# Mutating a nanobody against a RelE/StbE toxin

The target is a type II toxin-antitoxin system mRNA interferase toxin of the RelE/StbE family, from Pseudomonadota.

Target sequence: MAKPFSLRWSRFSVADRLAIFDYLDERNPQAASANDLAIEKQIERLRRFPMLGKTGRIEGTRELMIKGTPYFVAYQLERSTVRILRILHTSQLWPPGSD

Starting nanobody, numbered sequentially along the chain: DVQLVESGGGSVQAGGSLRLSCAASGKTSSLLYMGWFRQAPGKEREGVAAGATRLPITYYADSVKGRFTVSLDNAENTVYLQMNSLKPEDTALYYCAATNTPIDEPLDPRNYAYWGQGTQVTVSS

This is the structural model for those sequences.
Amino acid sequence: MAKPFSLRWSRFSVADRLAIFDYLDERNPQAASANDLAIEKQIERLRRFPMLGKTGRIEGTRELMIKGTPYFVAYQLERSTVRILRILHTSQLWPPGSD
Amino acid sequence: DVQLVESGGGSVQAGGSLRLSCAASGKTSSLLYMGWFRQAPGKEREGVAAGATRLPITYYADSVKGRFTVSLDNAENTVYLQMNSLKPEDTALYYCAATNTPIDEPLDPRNYAYWGQGTQVTVSS
């Protein structure tokens, strides 16, 4: 039986998650909580199903749409670790510098 | 400024448990991570456990996984370290640390700006 993958969060992904929460919390605290729970639960699935995301726009990365939100997660796999790189709104520029 | 005060250190026999507490005061609302570090005589300070202050994200050194649990109480501005199944190799001076900057490696002591005075943990065989 394979062990679940470890999750490690980049400093940018932590900032992304907090910014999303703070933006929504100013407008509707219940929506902020529900949105963050969806992000958390769906990212947690990557521990057992690290290939759930599609091949990402940056080589070596994968992307998972967070169902029920306008956000996606960019992540990478290394050995037995899922490294969360970014959590971005689908309208944001990605990769960086892509005009 | 942030001040950190540890408590809960002491002596225990192998297999025992201790719970460390660290109370933060001052400009605590800007903190992003708090954690526990330790230094045994003749060794470098190493990360033990850390957590994000505003998200349910925790990290553990491999040597303590399954035995130690870090938890944060934001209402009390306090971080705890529950240490179970203690071993003589856990003997060290334990420090609470905090930082207000974004970091990639929460168990790296070089990323932390604020430090407590340390509390001694001694595990006898």
């Amino acid at each position: 039986m394979a062990k679940p993958f470890s999750l490690r969060w980049s400093r940018f992904s932590v900032a992304d998650r907090l910014a999303i929460f703070d933006y929504l919390d100013e407008r509707n605290p219940q929506a902020a909580s529900a949105n963050d729970l969806a992000i958390e639960k769906q990212i947690e699935r990557l521990r057992r199903f690290p290939m759930l995301g599609k091949t990402g726009r940056i080589e070596g990365t994968r992307e998972l749409m967070i169902k029920g939100t306008p956000y996606f997660v960019a992540y990478q796999l290394e050995r037995s670790t899922v490294r969360i790189l970014r959590i971005l709104h689908t309208s944001q520029l990605w990769p960086p510098g892509s005009d | 400024d942030v001040q950190l005060v540890e408590s809960g250190g002491g002596s225990v026999q192998a297999g025992g448990s201790l719970r460390l507490s660290c109370a933060a005061s001052g400009k605590t609302s800007s903190l992003l991570y708090m954690g526990w570090f330790r230094q045994a005589p003749g060794k470098e300070r190493e990360g033990v456990a850390a957590g994000a202050t505003r998200l349910p994200i925790t990290y553990y050194a491999d040597s303590v996984k399954g035995r130690f649990t870090v938890s944060l109480d934001n209402a009390e501005n306090t971080v705890y370290l529950q240490m179970n199944s203690l071993k003589p190799e856990d003997t060290a001076l334990y420090y609470c640390a905090a930082t207000n900057t974004p970091i990639d490696e929460p168990l790296d002591p070089r990323n932390y700006a604020y430090w407590g005075q340390g509390t001694q943990v001694t595990v006898s065989s």

All structures and binding changes here come from computation, and none has been checked by experiment.

## Step 1. What do Tyr59 to Pro and Ile103 to Met do?

Prediction: Computed binding goes down sharply.

In the nanobody's CDR2, Tyr59 rests against target Arg8 and hydrogen-bonds to the backbone of target Trp9. Ile103, in CDR3, only grazes target Arg11. The variant cannot be placed reliably on the target. Proline lacks tyrosine's aromatic ring and hydroxyl, making it the likelier culprit, though the two effects cannot be separated.

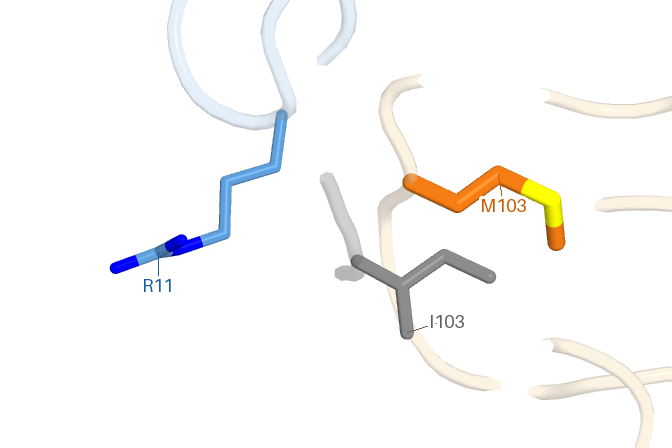
Ile103 to Met near target Arg11, with the old side chain gray, the new one orange and target residues blue. Only one of the repeated predictions is pictured each time, with dashes for its possible hydrogen bonds; the discussion ignores those that don't recur across predictions.

## Step 2. What about Tyr33 to Glu with Pro102 to Thr?

Prediction: The predicted affinity is far lower than the starting design's.

Tyr33 in CDR1 brushes target Val14, while Pro102 in CDR3 leans on target Arg11. No dependable complex emerges for the variant. A charge beside valine may be costly, and losing proline may loosen the loop.

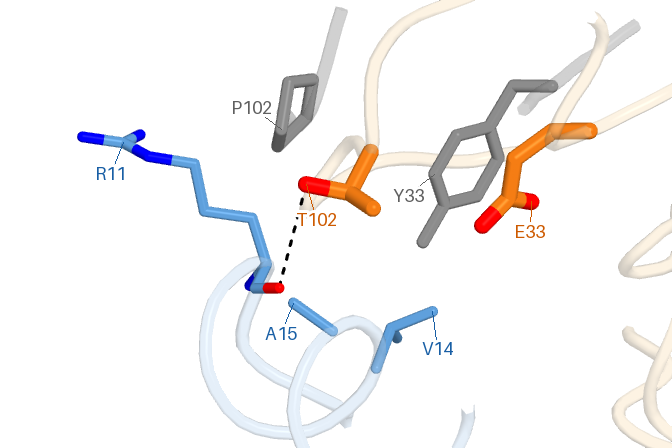
Pro102 to Thr and Tyr33 to Glu, with target Arg11, Val14 and Ala15.

## Step 3. How does Ala52 to Val fare?

Prediction: Computed binding goes up, and this variant becomes the incumbent.

Ala52 in CDR2 has no lasting contact with the target. Valine's two extra methyl groups reach Val14 on a target helix, while nanobody Leu55 gives up its own contact with that residue. The exchange probably gives a snugger hydrophobic fit.

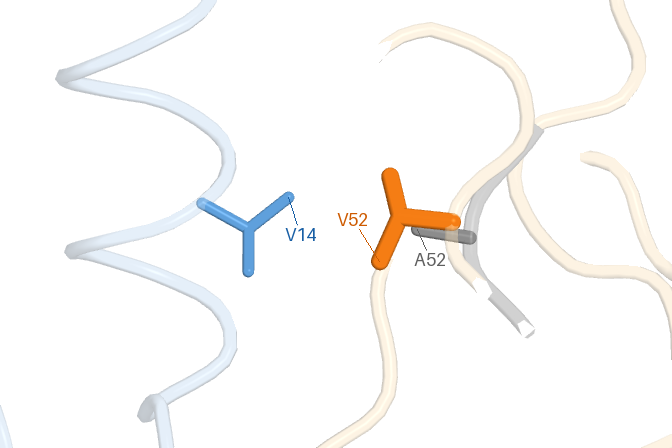
Ala52 to Val beside target Val14.

## Step 4. What follows from Pro56 to Ser and Asp104 to Glu?

Prediction: Against the new incumbent, predicted affinity falls steeply.

In CDR2, serine replaces proline's packing against target Arg17 and Glu40 with hydrogen bonds. In CDR3, the longer glutamate keeps aspartate's hydrogen bond to the target Arg11 backbone and its salt bridge to target Arg83, but loses the packing and salt bridge with Arg11.

Elsewhere, nanobody Ile57 gains contact with target Arg17, and nanobody Tyr59 loses its backbone hydrogen bond. The new contacts apparently cannot repay these losses.

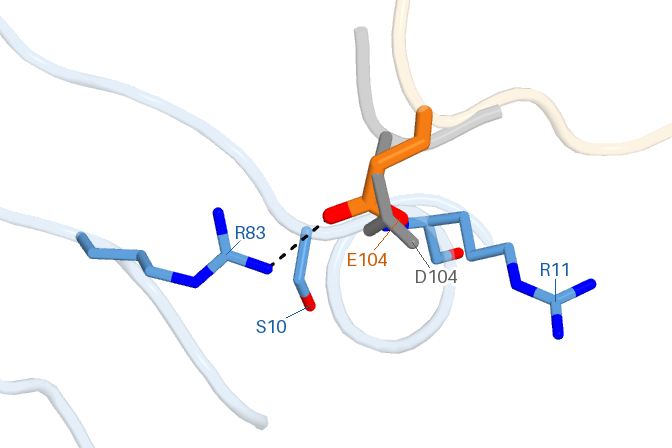
Asp104 to Glu, with target Ser10, Arg11 and Arg83.

## Step 5. What if Pro56 to Ala, Ile57 to Phe and Asp104 to Gln are combined?

Prediction: There is a large decrease in predicted affinity.

The variant's placement is uncertain, leaving only the old contacts as a guide. Neutral glutamine cannot form Asp104's salt bridges. In CDR2, alanine offers target Arg17 and Glu40 less surface, and phenylalanine may crowd target Trp9, which Ile57 touches.

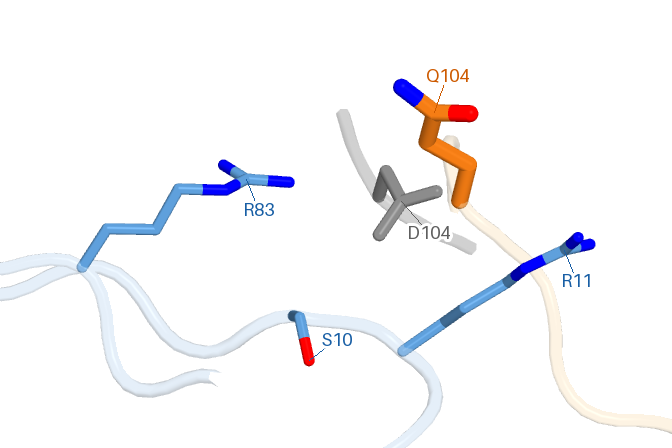
Asp104 to Gln among target Ser10, Arg11 and Arg83.

## Step 6. How do Tyr33 to Trp, Thr101 to Asn and Pro102 to Phe play out?

Prediction: The predicted affinity rises, and all three mutations join Val52 in the incumbent.

Where Pro102 met target Arg11, the phenylalanine ring spreads across Val14, Ala15 and Leu18, a nonpolar patch on the target helix. Nanobody Trp33 only skims Val14, as tyrosine did, and CDR3 position 101 makes no stable contact before or after. Covering the patch is the likeliest explanation, although no variant isolates it.

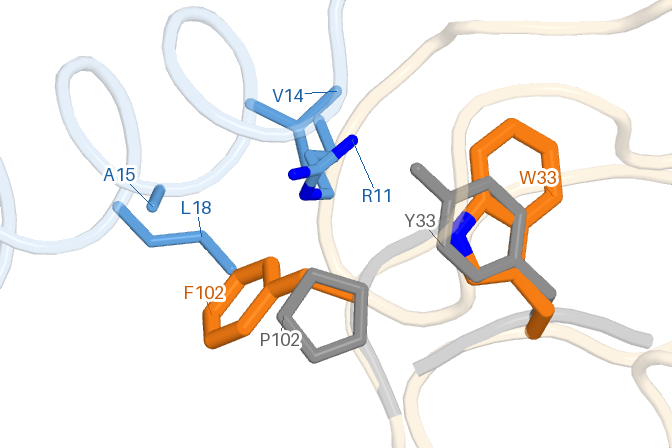
Pro102 to Phe and Tyr33 to Trp, with target Arg11, Val14, Ala15 and Leu18.

## Step 7. What does Leu55 to Gln do?

Prediction: Computed binding goes down by a wide margin.

Leu55 in CDR2 nestles against target Arg17 and Leu18. The glutamine variant yields no trustworthy arrangement. Its polar amide is probably a poor partner for leucine and for the hydrocarbon stem of arginine.

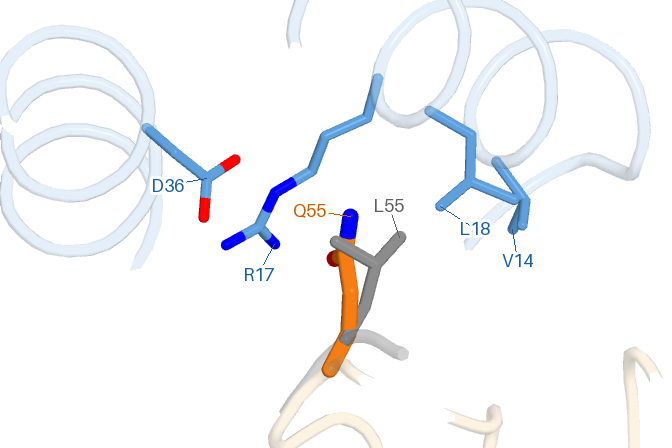
Leu55 to Gln laid onto the incumbent's pose, with target Val14, Arg17, Leu18 and Asp36.

## Step 8. What happens with Ile57 to Phe alone?

Prediction: This mutation leaves predicted affinity much lower.

Nanobody Ile57 sits against target Trp9. Pairing two aromatic rings might seem attractive, but the variant finds no convincing position. Since both side chains are hydrophobic, the trouble is probably phenylalanine's size or flat shape.

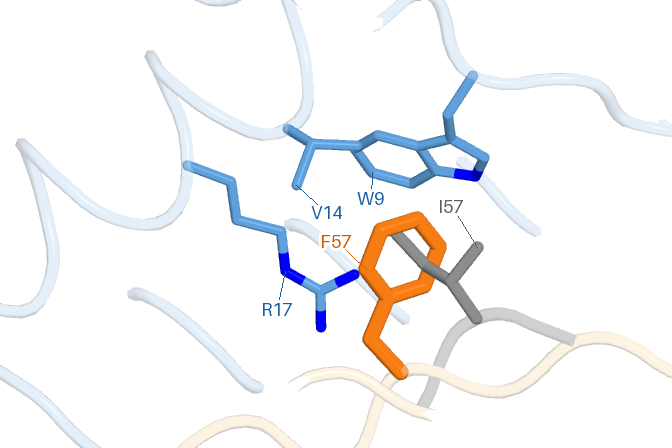
Ile57 to Phe near target Trp9, Val14 and Arg17.

## Step 9. What is the effect of Arg54 to Ser?

Prediction: The predicted affinity decreases greatly.

Arg54 in CDR2 does two jobs, lying along target Leu18 and forming a salt bridge with target Asp22. Short, neutral serine loses the bridge and hardly reaches Leu18, which suggests that length, charge or both matter here.

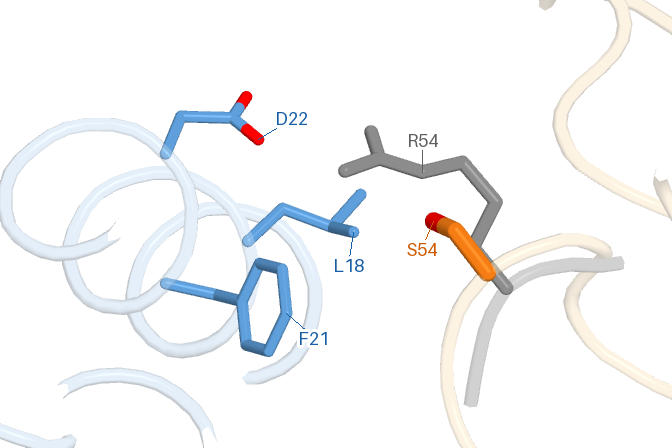
Arg54 to Ser, with target Leu18, Phe21 and Asp22.

## Step 10. And Arg54 to His?

Prediction: Computed binding again goes far down.

No reliable structure shows where the histidine sits. It is shorter than arginine and mostly uncharged at neutral pH, so it is unlikely to preserve the salt bridge to target Asp22.

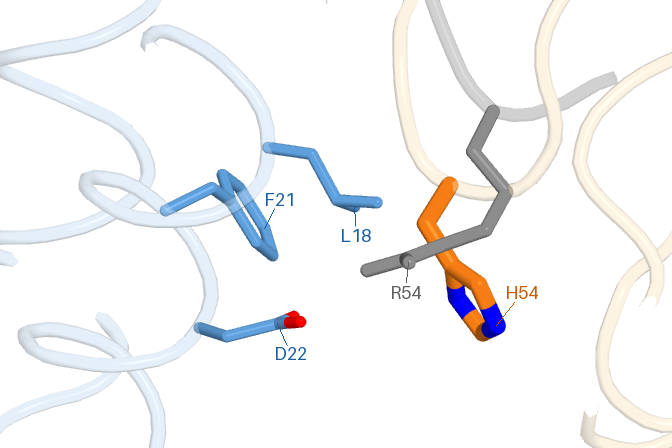
Arg54 to His beside target Leu18, Phe21 and Asp22.

## Step 11. What comes of Leu55 to Ile with Asp104 to Asn?

Prediction: The predicted affinity is lower than the incumbent's.

Isoleucine keeps leucine's contacts with target Arg17 and Leu18. Asparagine still touches target Arg11 and hydrogen-bonds to its backbone, but the salt bridge is gone. That points to the missing charge, though the paired mutations leave room for doubt.

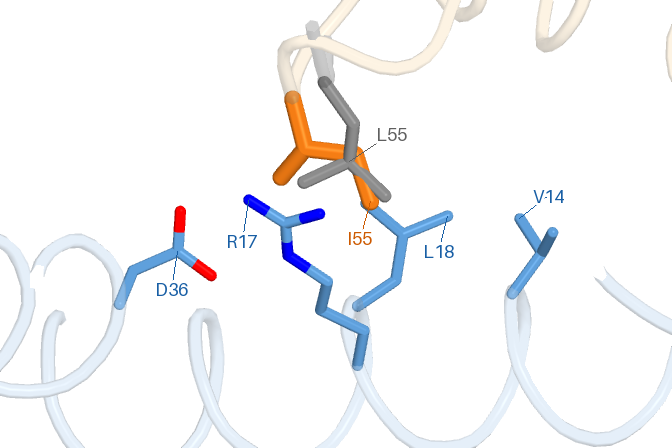
Leu55 to Ile, with target Val14, Arg17, Leu18 and Asp36.

## Step 12. How about Val52 to Ala, Arg54 to Gly and Leu55 to Ile?

Prediction: Together they make predicted affinity fall a long way.

The new contacts are too uncertain to describe. Alanine reverses the step 3 mutation that reached target Val14, and glycine removes the side chain that paired with target Asp22. Either loss could outweigh whatever isoleucine does beside target Arg17 and Leu18.

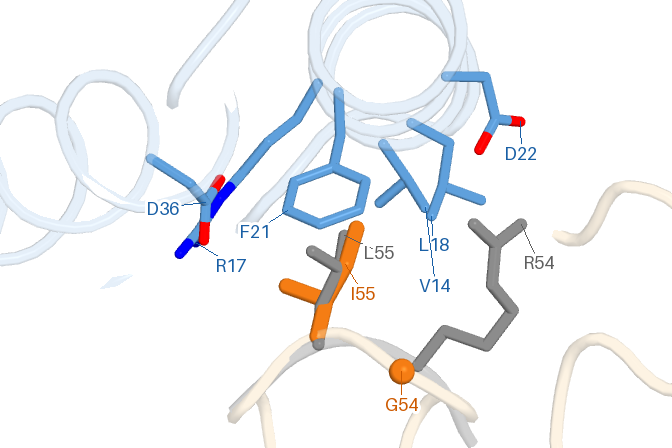
Leu55 to Ile and Arg54 to Gly overlaid on the incumbent's pose, near target Arg17, Leu18, Phe21 and Asp22.

## Step 13. What do Leu32 to Ile and Leu55 to Ile do together?

Prediction: The predicted affinity increases, and the incumbent takes on both mutations.

In CDR1, Ile32 settles against target Leu18, which leucine only grazed. Ile55 keeps target Arg17 and Leu18 and adds Phe21. Nearby, nanobody Val52 now presses on target Val14 and Leu18, and nanobody Arg54 also reaches Phe21.

Isoleucine is leucine's size but branches closer to the backbone, which may let these loops fit the helix more closely. Neither mutation earns the credit alone, and Ile55 did not reach Phe21 in step 11.

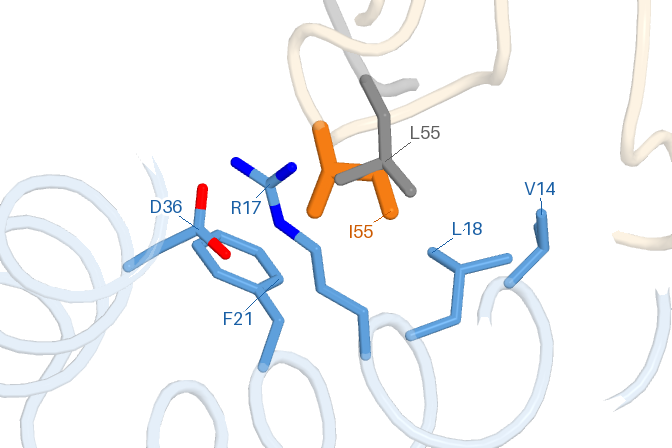
Leu55 to Ile among target Val14, Arg17, Leu18, Phe21 and Asp36.

## Step 14. What results from Arg54 to Gly, Phe102 to Leu and Asp104 to Gln?

Prediction: Computed binding goes down heavily.

The variant has no well-defined position on the target. It lacks the charges that paired with target Asp22 and Arg11. Leucine also offers less surface than Phe102, which by now spans target Arg11, Val14, Ala15 and Leu18. All three changes may contribute.

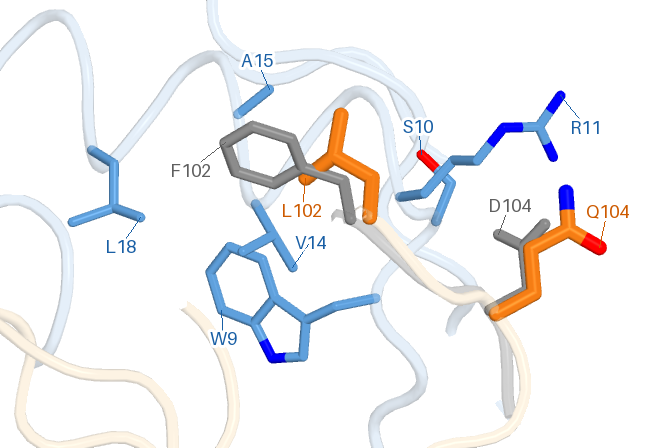
Phe102 to Leu and Asp104 to Gln placed on the incumbent's pose, near target Arg11, Val14, Ala15 and Leu18.

## Step 15. Where do Ile32 to Val, Ile57 to Ser and Tyr59 to Arg lead?

Prediction: The variant's predicted affinity is far lower.

The shorter Val32 loses hold of target Leu18. Ser57 merely brushes target Arg17, whereas isoleucine lay against both Trp9 and Arg17. Arg59 still touches target Arg8, but brings two positive charges together and drops the hydrogen bond to the Trp9 backbone. Nanobody Arg54 also slips off target Phe21. Thinner packing and repulsion probably both count.

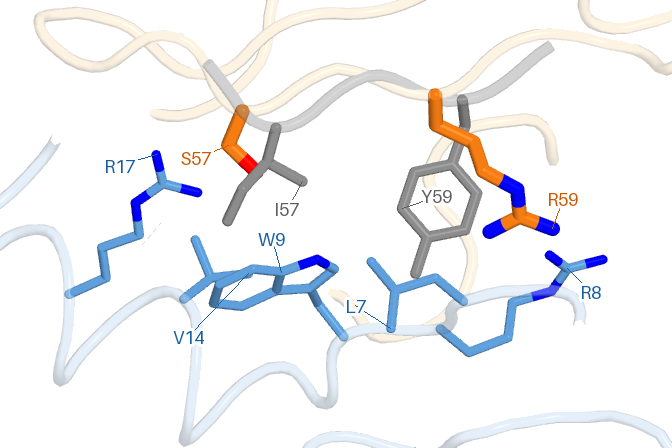
Tyr59 to Arg and Ile57 to Ser, with target Arg8, Trp9 and Arg17.

## Step 16. What about Ile57 to Trp, Tyr59 to Trp and Phe102 to Lys?

Prediction: A steep fall in predicted affinity follows.

Without a credible complex, the causes remain inferences. Two bulky tryptophans may not fit where Ile57 and Tyr59 meet the target's Arg8 and Trp9 strand. Lysine would put a positive charge on the nonpolar patch that Phe102 covers, close to target Arg11.

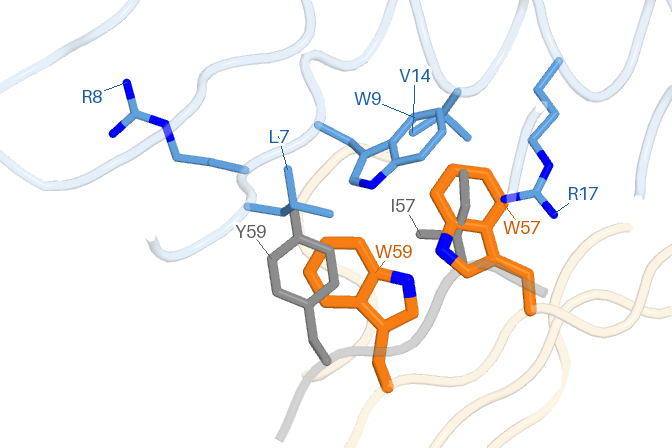
Ile57 to Trp and Tyr59 to Trp near target Arg8, Trp9 and Arg17.

## What does this target want from a binder?

The best design comes from step 13, and its predicted affinity is far higher than the starting nanobody's. It carries Leu32 to Ile, Tyr33 to Trp, Ala52 to Val, Leu55 to Ile, Thr101 to Asn and Pro102 to Phe, and its interface is modelled with confidence.

Final sequence: DVQLVESGGGSVQAGGSLRLSCAASGKTSSLIWMGWFRQAPGKEREGVAAGVTRIPITYYADSVKGRFTVSLDNAENTVYLQMNSLKPEDTALYYCAATNNFIDEPLDPRNYAYWGQGTQVTVSS

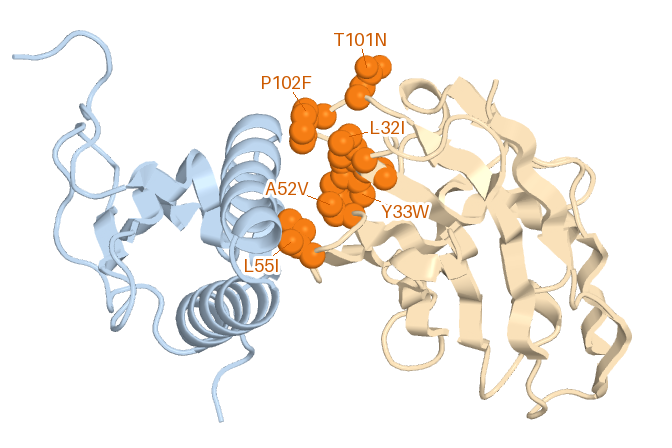
The final complex, with the target pale blue, the nanobody pale orange and the mutated side chains as orange spheres.

The predictions favor a close-fitting hydrophobic cover over the target helix at Val14, Ala15, Leu18 and Phe21. The nanobody supplies it with branched Ile32, Val52 and Ile55 and aromatic Phe102. Along the target's strand, they favor a mid-sized nonpolar Ile57 against Trp9 and a Tyr59 that hydrogen-bonds to its backbone.

Around that core, the predictions favor complementary charges: nanobody Arg54 for target Asp22, Asp104 for target Arg11, and Glu105, which was never mutated, for target Arg8.

The clearest changes to avoid, each lowering predicted affinity on its own, are serine or histidine at nanobody position 54, polar glutamine at 55 and bulky phenylalanine at 57. Combined mutations argue, less directly, against neutralizing or lengthening Asp104 and against replacing Pro56, Tyr59 or Phe102.